Side-chain edits in a minibinder directed at an anti-anti-sigma factor

The target, an anti-anti-sigma factor from Intrasporangiaceae, had the sequence: MAQWGGGLVTMTVHERDDGAVVRLGGRLDRRSAADVRAAVGDLLLEAGRPVLLDLEETVIGDSTALGLLVELRRRAQRHGTEVRVVAADDRTVRLLLRARLGALLAAPLRSPRAAERAALDDPALAGTA

The starting design, an 89-residue minibinder, had the sequence: MRRRRRKVKEERFFAGDPSLADILHKNAFDFDVDDLDALLDELEAALDEQDLLAPGEVEIEAGGVRFRFRRTPDGDVLIASAEEEDDED

Predicted structure:
């Protein structure tokens, strides 16, 4: 488990068949955005590897956090890969949809619990590590 | 083009590039999350009042920021720009 940002936001990374899952814990805002930008940017430099953001433990704290998510998606596209949000709590999903960032969300959106249950019911989504 | 859109329908309301979040980030506006909700309420209400069925640009002032929206002939509503208000008495 790796941690960045001196405790402002925690970051753990684990591999899945479909990419690197990055779980962020804490408040994502103008104070923590630079650390996340750097860490995810390093992951995006690995060719052919999507980054899958797990934001279920993440609080979106300001507009800088939203802009960071857009920036990371665009950066991924430039590197021939993608960034998608694969898990988020209801408030974060609502905020992303209201800010017209639904394109970042995996479809269907999965919470860790919903993704786990859906994998049991739909083998096409099975792949939890 | 439609194959890439697996999102909910409300995204067509602001569909386009740049997004609201990108405009706010690039212009260094700093809205705390509670202020974002209020800003979005104000913007959605103003856009609904405008009934942007006709092509053209509209300016909406919200949260001390002046937004320009453009409705395309295809019916999309695009965020064209955002500027901080110079004189907001």
């Amino acid at each position: 488990m790796a941690q960045w940002g001196g405790g402002l936001v925690t970051m753990t990374v684990h591999e899945r068949d479909d990419g690197a899952v990055v779980r962020l814990g804490g408040r994502l805002d103008r104070r923590s955005a630079a650390d996340v930008r750097a860490a995810v940017g390093d992951l995006l430099l690995e060719a052919g590897r999507p980054v899958l953001l797990d934001l279920e433990e993440t609080v979106i704290g300001d507009s800088t956090a939203l802009g960071l998510l857009v920036e990371l998606r665009r950066r991924a596209q430039r590197h021939g890969t993608e960034v998608r949000v694969v898990a988020a709590d209801d408030r974060t999903v609502r905020l992303l949809l209201r800010a017209r960032l639904g394109a970042l969300l995996a479809a269907p959106l999965r919470s860790p619990r919903a993704a786990e249950r859906a994998a049991l019911d739909d083998p096409a989504l099975a792949g939890t590590a | 083009m439609r194959r890439r859109r697996r999102k909910v329908k409300e995204e067509r309301f602001f569909a386009g590039d740049p997004s609201l979040a990108d405009i706010l980030h690039k212009n260094a506006f700093d809205f705390d999350v509670d202020d974002l909700d209020a800003l979005l309420d104000e913007l959605e209400a103003a856009l609904d009042e405008q009934d942007l069925l006709a092509p053209g640009e509209v300016e909406i002032e919200a949260g001390g920021v002046r937004f320009r929206f453009r409705r395309t002939p295809d019916g999309d509503v695009l965020i064209a720009s955002a500027e901080e208000e110079d004189d907001e008495d």

The site on the target was largely helical. One stretch supplied Ser63, Thr64, Leu66, Gly67, Leu68, Val70, Glu71 and Arg74, and other helical positions supplied Arg37, Arg91, Leu95, Arg98, Ala99 and Leu101. Loops added Arg30, Ile60, Gly61, Asp62 and Arg100. All structures and binding effects described here were computed, and none was measured.

Each candidate was made by editing the best binder so far, called the reference, and was compared with it. The starting design had no reliable pose on the target, so its residues had no assignable contacts.

The first candidate, Phe14→Tyr + Val33→Leu, added a hydroxyl in a binder loop and enlarged a side chain in the second helix. It was predicted to bind worse. Its placement remained uncertain, leaving no contacts to explain the result.

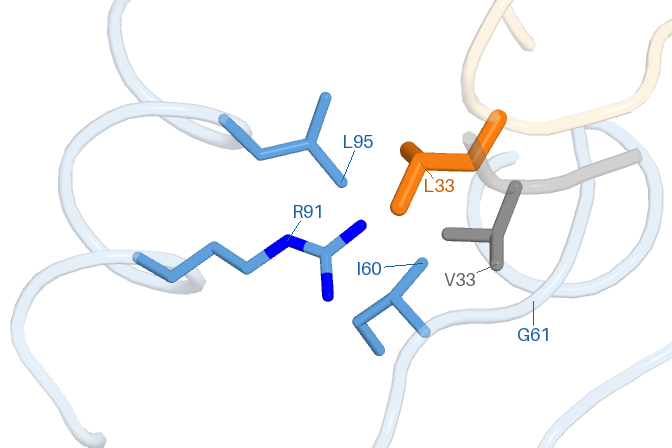
Val33→Leu near target Ile60, Gly61, Arg91 and Leu95, with the old binder overlaid on the new pose, the old side chain gray, the new one orange and target residues blue. These views use one predicted model apiece and draw its polar contacts as dashes; some don't hold up in repeat predictions, and the text doesn't count them.

Lys26→Glu + Leu36→His reversed a charge in the first helix and made a second-helix position more polar. The pair underperformed in silico, again without a dependable pose.

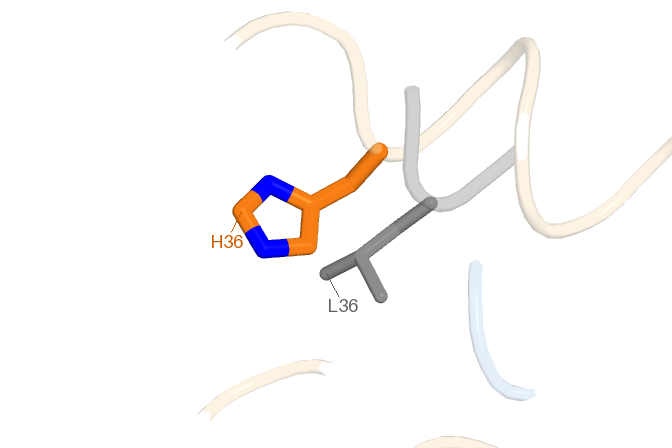
Leu36→His, with the old binder overlaid on the new pose and no target residue near enough to draw.

Ala21→Val + Ala38→Glu + Leu40→Ala put a branched side chain in the first helix, while adding an acid and shortening a leucine in the second. The combination was computed to be unfavorable. No pose emerged from which to separate the three effects.

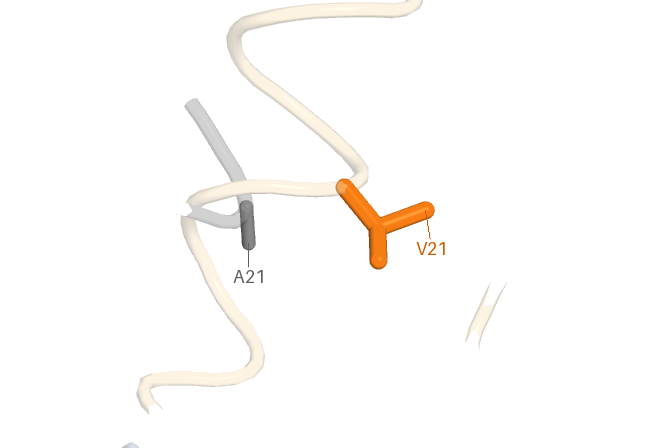
Ala21→Val, with the old binder overlaid on the new pose and no target residue in range.

Glu10→Asp + Asp17→Asn + Leu36→Phe shortened a strand acid, neutralized a loop acid and gave the second helix an aromatic ring. This was a predicted loss, and the interface stayed unresolved.

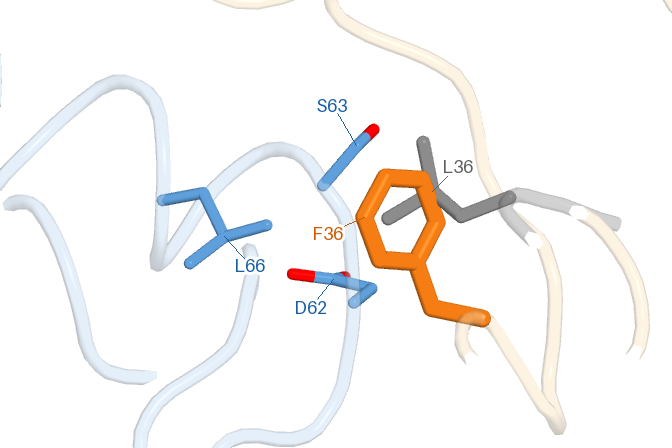
Leu36→Phe beside target Asp62, Ser63 and Leu66.

Ala21→Ser added a hydroxyl to the small first-helix side chain. It was expected to hurt, and it left the binder without a settled position.

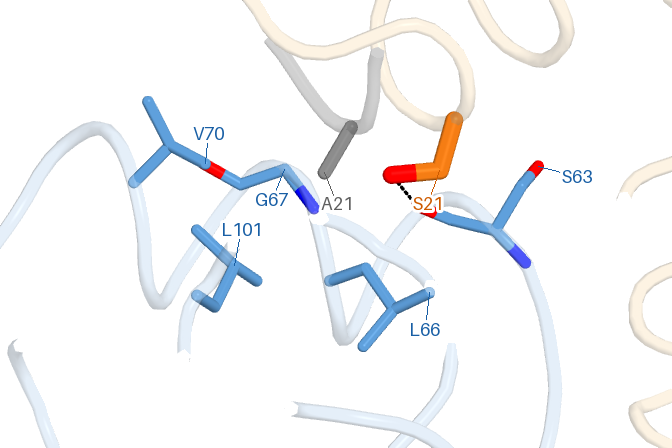
Ala21→Ser with target Ser63, Leu66, Gly67, Val70 and Leu101.

Asp17→Ser + Ala21→Gly removed the loop charge and the helix methyl group. This candidate was predicted to bind worse and had no trustworthy pose. Glycine may have loosened the helix, although its effect was not isolated.

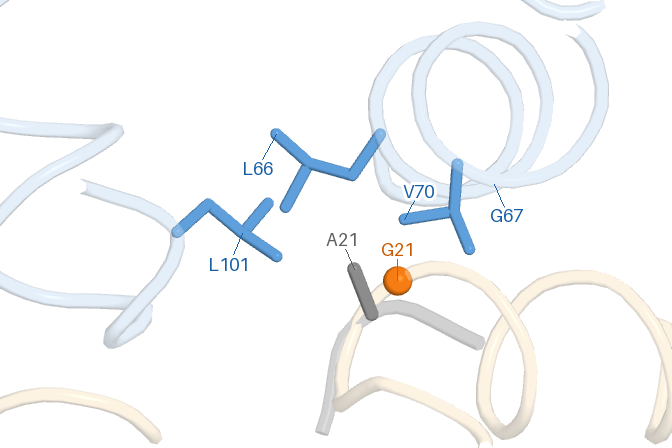
Ala21→Gly with target Leu66, Gly67, Val70 and Leu101.

Ala21→Val was then made alone, still on the starting design. It was predicted to bind better and became the reference. The binder now took a defined pose, with Val21 resting against target Leu66. Valine probably supplied nonpolar bulk that alanine, serine and glycine lacked. Its earlier showing suggested that Ala38→Glu, Leu40→Ala or both had overridden this benefit.

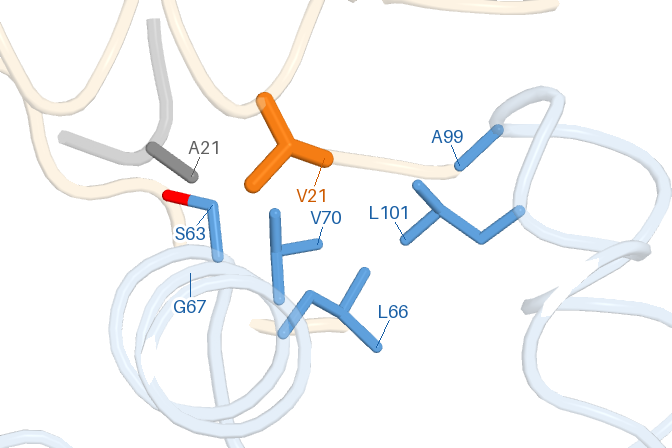
Ala21→Val among target Ser63, Leu66, Gly67, Val70, Ala99 and Leu101.

Leu40→Arg replaced a second-helix leucine that lay against target Arg98. The result was a large predicted loss, and the pose was no longer reliable. Leucine can pack along the hydrocarbon part of an arginine, whereas a second arginine probably brought repelling charges together.

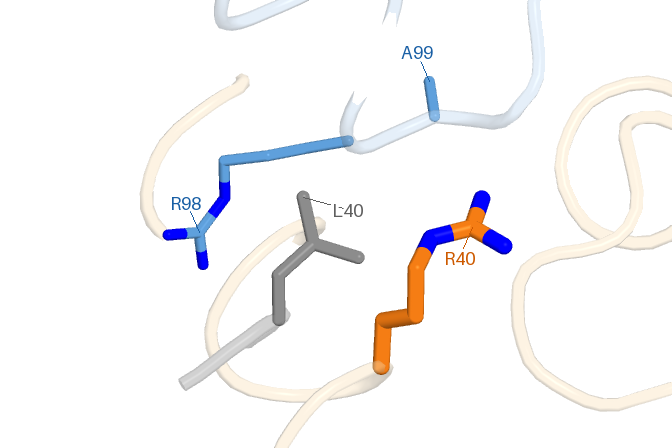
Leu40→Arg beside target Arg98 and Ala99.

His25→Tyr + Phe31→Ile + Asp37→Glu altered three parts of the binder. His25, in the first helix, had no persistent contact, and loop residue Phe31 hydrogen-bonded through its backbone to target Ser63. Asp37, in the second helix, held target Arg98 by a salt bridge and a backbone hydrogen bond. The candidate outperformed the reference in silico and replaced it.

Tyr25 hydrogen-bonded to target Arg37 and Glu71 and packed against Thr64, Gly67, Leu68 and Glu71. Ile31 kept the backbone bonds, and binder Glu37 paired with target Arg91 instead of Arg98. Binder Val33 also traded contact with target Leu95 for Arg91. The tyrosine was a plausible source of the gain, since a glycine leaves room for a ring to lie on a helix, but no variant tested it alone.

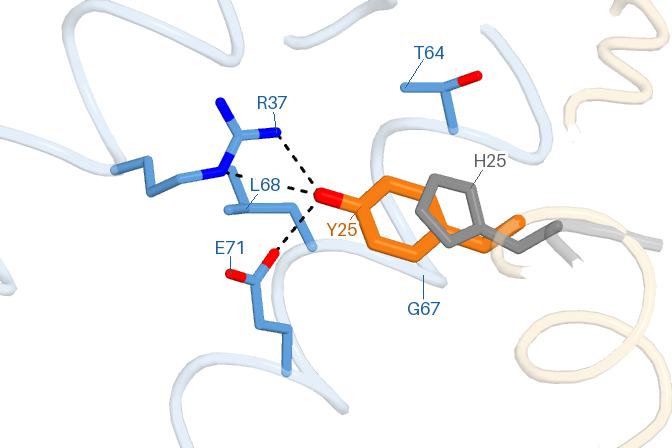
His25→Tyr with target Arg37, Thr64, Gly67, Leu68 and Glu71.

Phe14→Tyr + Leu40→Arg changed a loop residue that grazed target Arg100 and the leucine on target Arg98. The pair was predicted to bind far worse, and no firm pose remained. Arg40 was the likelier cause, having done much the same by itself.

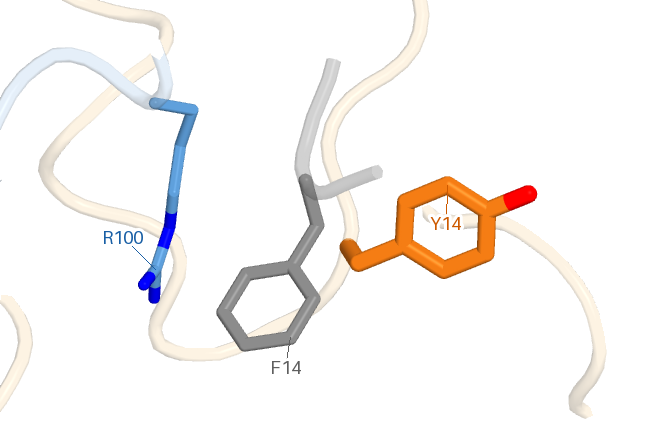
Phe14→Tyr near target Arg100, with the variant overlaid on the reference pose.

Tyr25→Phe + Glu37→Asp + Leu40→Asp edited the tyrosine bonded to target Arg37 and Glu71, the acid paired with target Arg91, and the leucine on target Arg98. Together they were computed to be strongly unfavorable, and the binder's placement became uncertain. The missing hydroxyl, the shorter acid and the loss of nonpolar packing could each have contributed. An opposite charge beside target Arg98 was not enough to compensate.

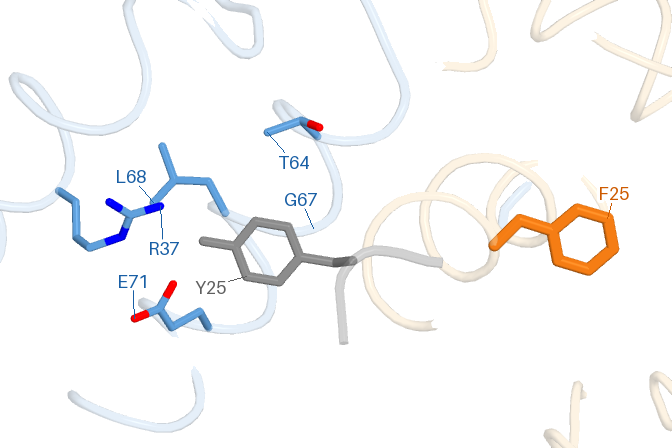
Tyr25→Phe with target Arg37, Thr64, Gly67, Leu68 and Glu71, the variant overlaid on the reference pose.

Phe14→Tyr alone revisited the light contact with target Arg100. Predicted binding was essentially unchanged, and the reference was kept. Tyr14 made no lasting contact, which suggested that this position contributed little and strengthened the case against Arg40 in the earlier pair.

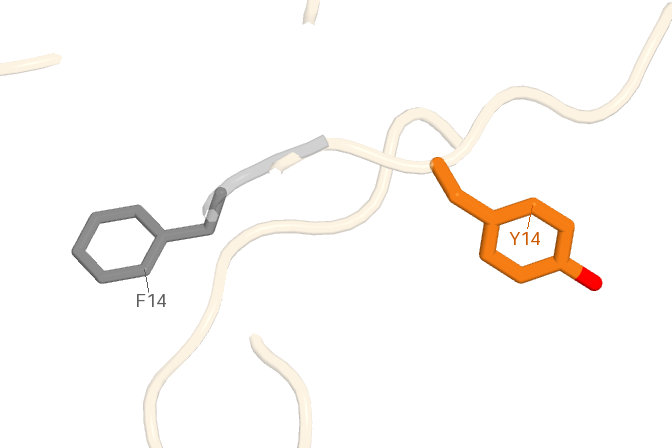
Phe14→Tyr, with the old binder overlaid on the new pose and no target residue close enough to show.

Lys9→Ile + Asp17→Met replaced two charged loop residues with nonpolar ones. Lys9 had no stable target contact, while Asp17 formed a salt bridge with target Arg74. The edits gave a predicted gain and were carried forward. Neither new side chain consistently touched the target, although binder Val33 regained contact with target Leu95. The contacts did not readily explain the gain, and an effect on the binder's own conformation was possible.

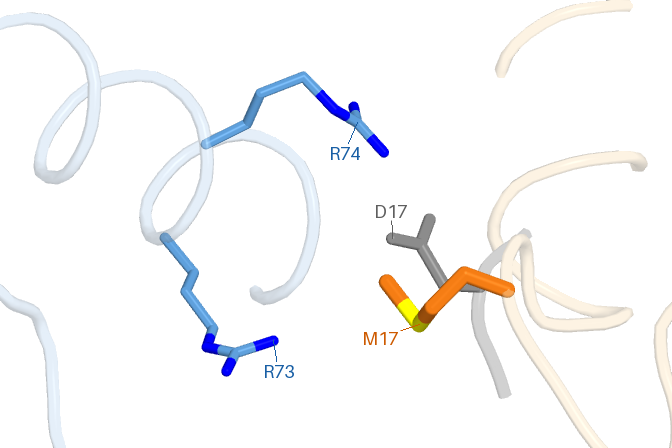
Asp17→Met near target Arg73 and Arg74.

Phe29→Ala removed a ring from the loop between the binder's helices, where it only brushed target Ser63 and Thr64. The edit was expected to hurt severely. Ala29 brushed the same residues, but other contacts shifted. Binder Phe14, Asp22 and Val33 lost their packing on target Arg100, Val70 and Leu95, respectively, while binder Leu36 gained contact with Leu95. The ring may therefore have braced the binder internally, holding other residues in place.

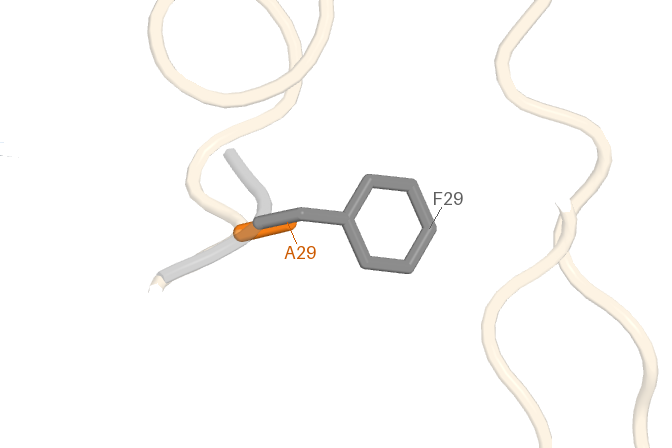
Phe29→Ala, with no target residue near enough to draw.

Ser19→Pro + Ile31→Met changed two loop positions. Ser19 lightly touched target Val70, Ala99 and Leu101, and Ile31 made the backbone bonds to target Ser63. The candidate underperformed in silico. Pro19 packed against target Leu101 and Met31 preserved the bonds, but binder Phe14 and Val33 lost their packing on target Arg100 and Leu95. Either edit might have shifted the loops enough to outweigh the added contact.

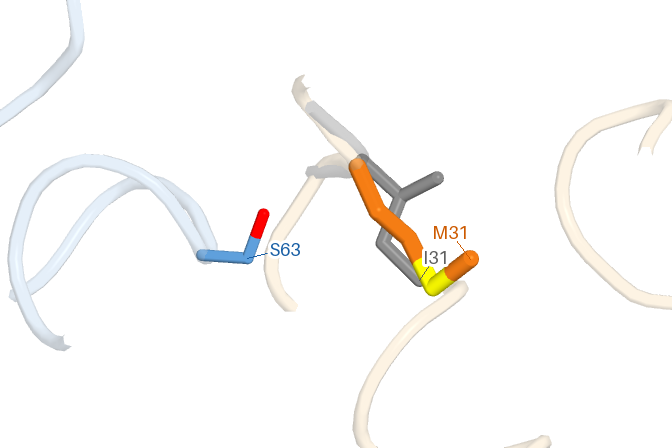
Ile31→Met beside target Ser63.

Asp22→Ser + Glu61→Val removed two acids. Asp22, in the first helix, packed on target Val70 and formed a salt bridge with Arg74, while strand residue Glu61 had no regular target contact. The pair was predicted to bind worse. Ser22 offered only a hydrogen bond to target Arg74, and Val61 had no regular contact either. Binder Lys26 no longer sat near the like charge of target Arg74, but that relief probably counted for less than the lost salt bridge and packing. An effect of Val61 on the fold could not be excluded.

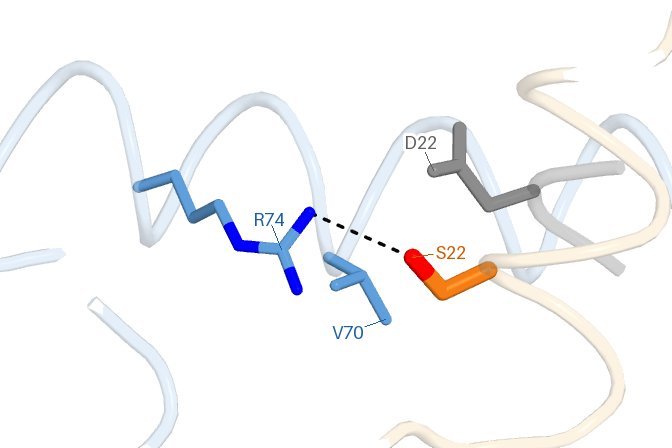
Asp22→Ser with target Val70 and Arg74.

The best design overall carried Lys9→Ile + Asp17→Met + Ala21→Val + His25→Tyr + Phe31→Ile + Asp37→Glu. It was predicted to bind far better than the start, with a confidently modelled interface.

Its sequence was: MRRRRRKVIEERFFAGMPSLVDILYKNAFDIDVDDLEALLDELEAALDEQDLLAPGEVEIEAGGVRFRFRRTPDGDVLIASAEEEDDED

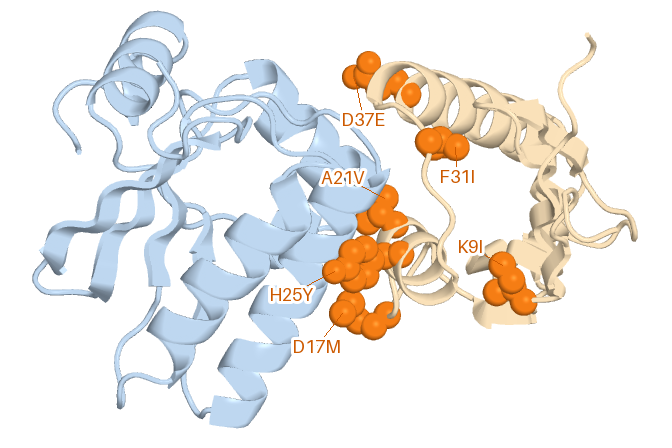
The whole final complex, with the target pale blue, the binder pale orange and side chains that differ from the start as orange spheres.

Taken together, the predictions favored a compact nonpolar side chain at binder position 21, where valine met target Leu66 and Ala99. Alongside it, the best design had an acid at 22 for target Arg74 and a tyrosine at 25, lying over target Gly67 and bonding to Arg37 and Glu71. In the following loop, binder Asp30 engaged target Arg30 and Thr64, and position 31 bonded to target Ser63 through its backbone whether it held phenylalanine, isoleucine or methionine.

The second helix met the target's arginines with both charge and packing. Binder Asp34 and Glu37 paired with target Arg91, and binder Asp41 and Glu44 with target Arg98. Binder Val33 bonded through its backbone to target Gly61 and packed on Leu95, while binder Leu40 lay against target Arg98. Several of these positions were never edited alone, so their roles rested on the modelled structure.

The predictions most clearly disfavored arginine at binder position 40 and removal of the Phe29 ring, despite its slight target contact. They also weighed against serine at 21 and, less certainly because other edits accompanied them, against glycine at 21, alanine or aspartate at 40, and loss of the acid at 22 or the hydroxyl at 25.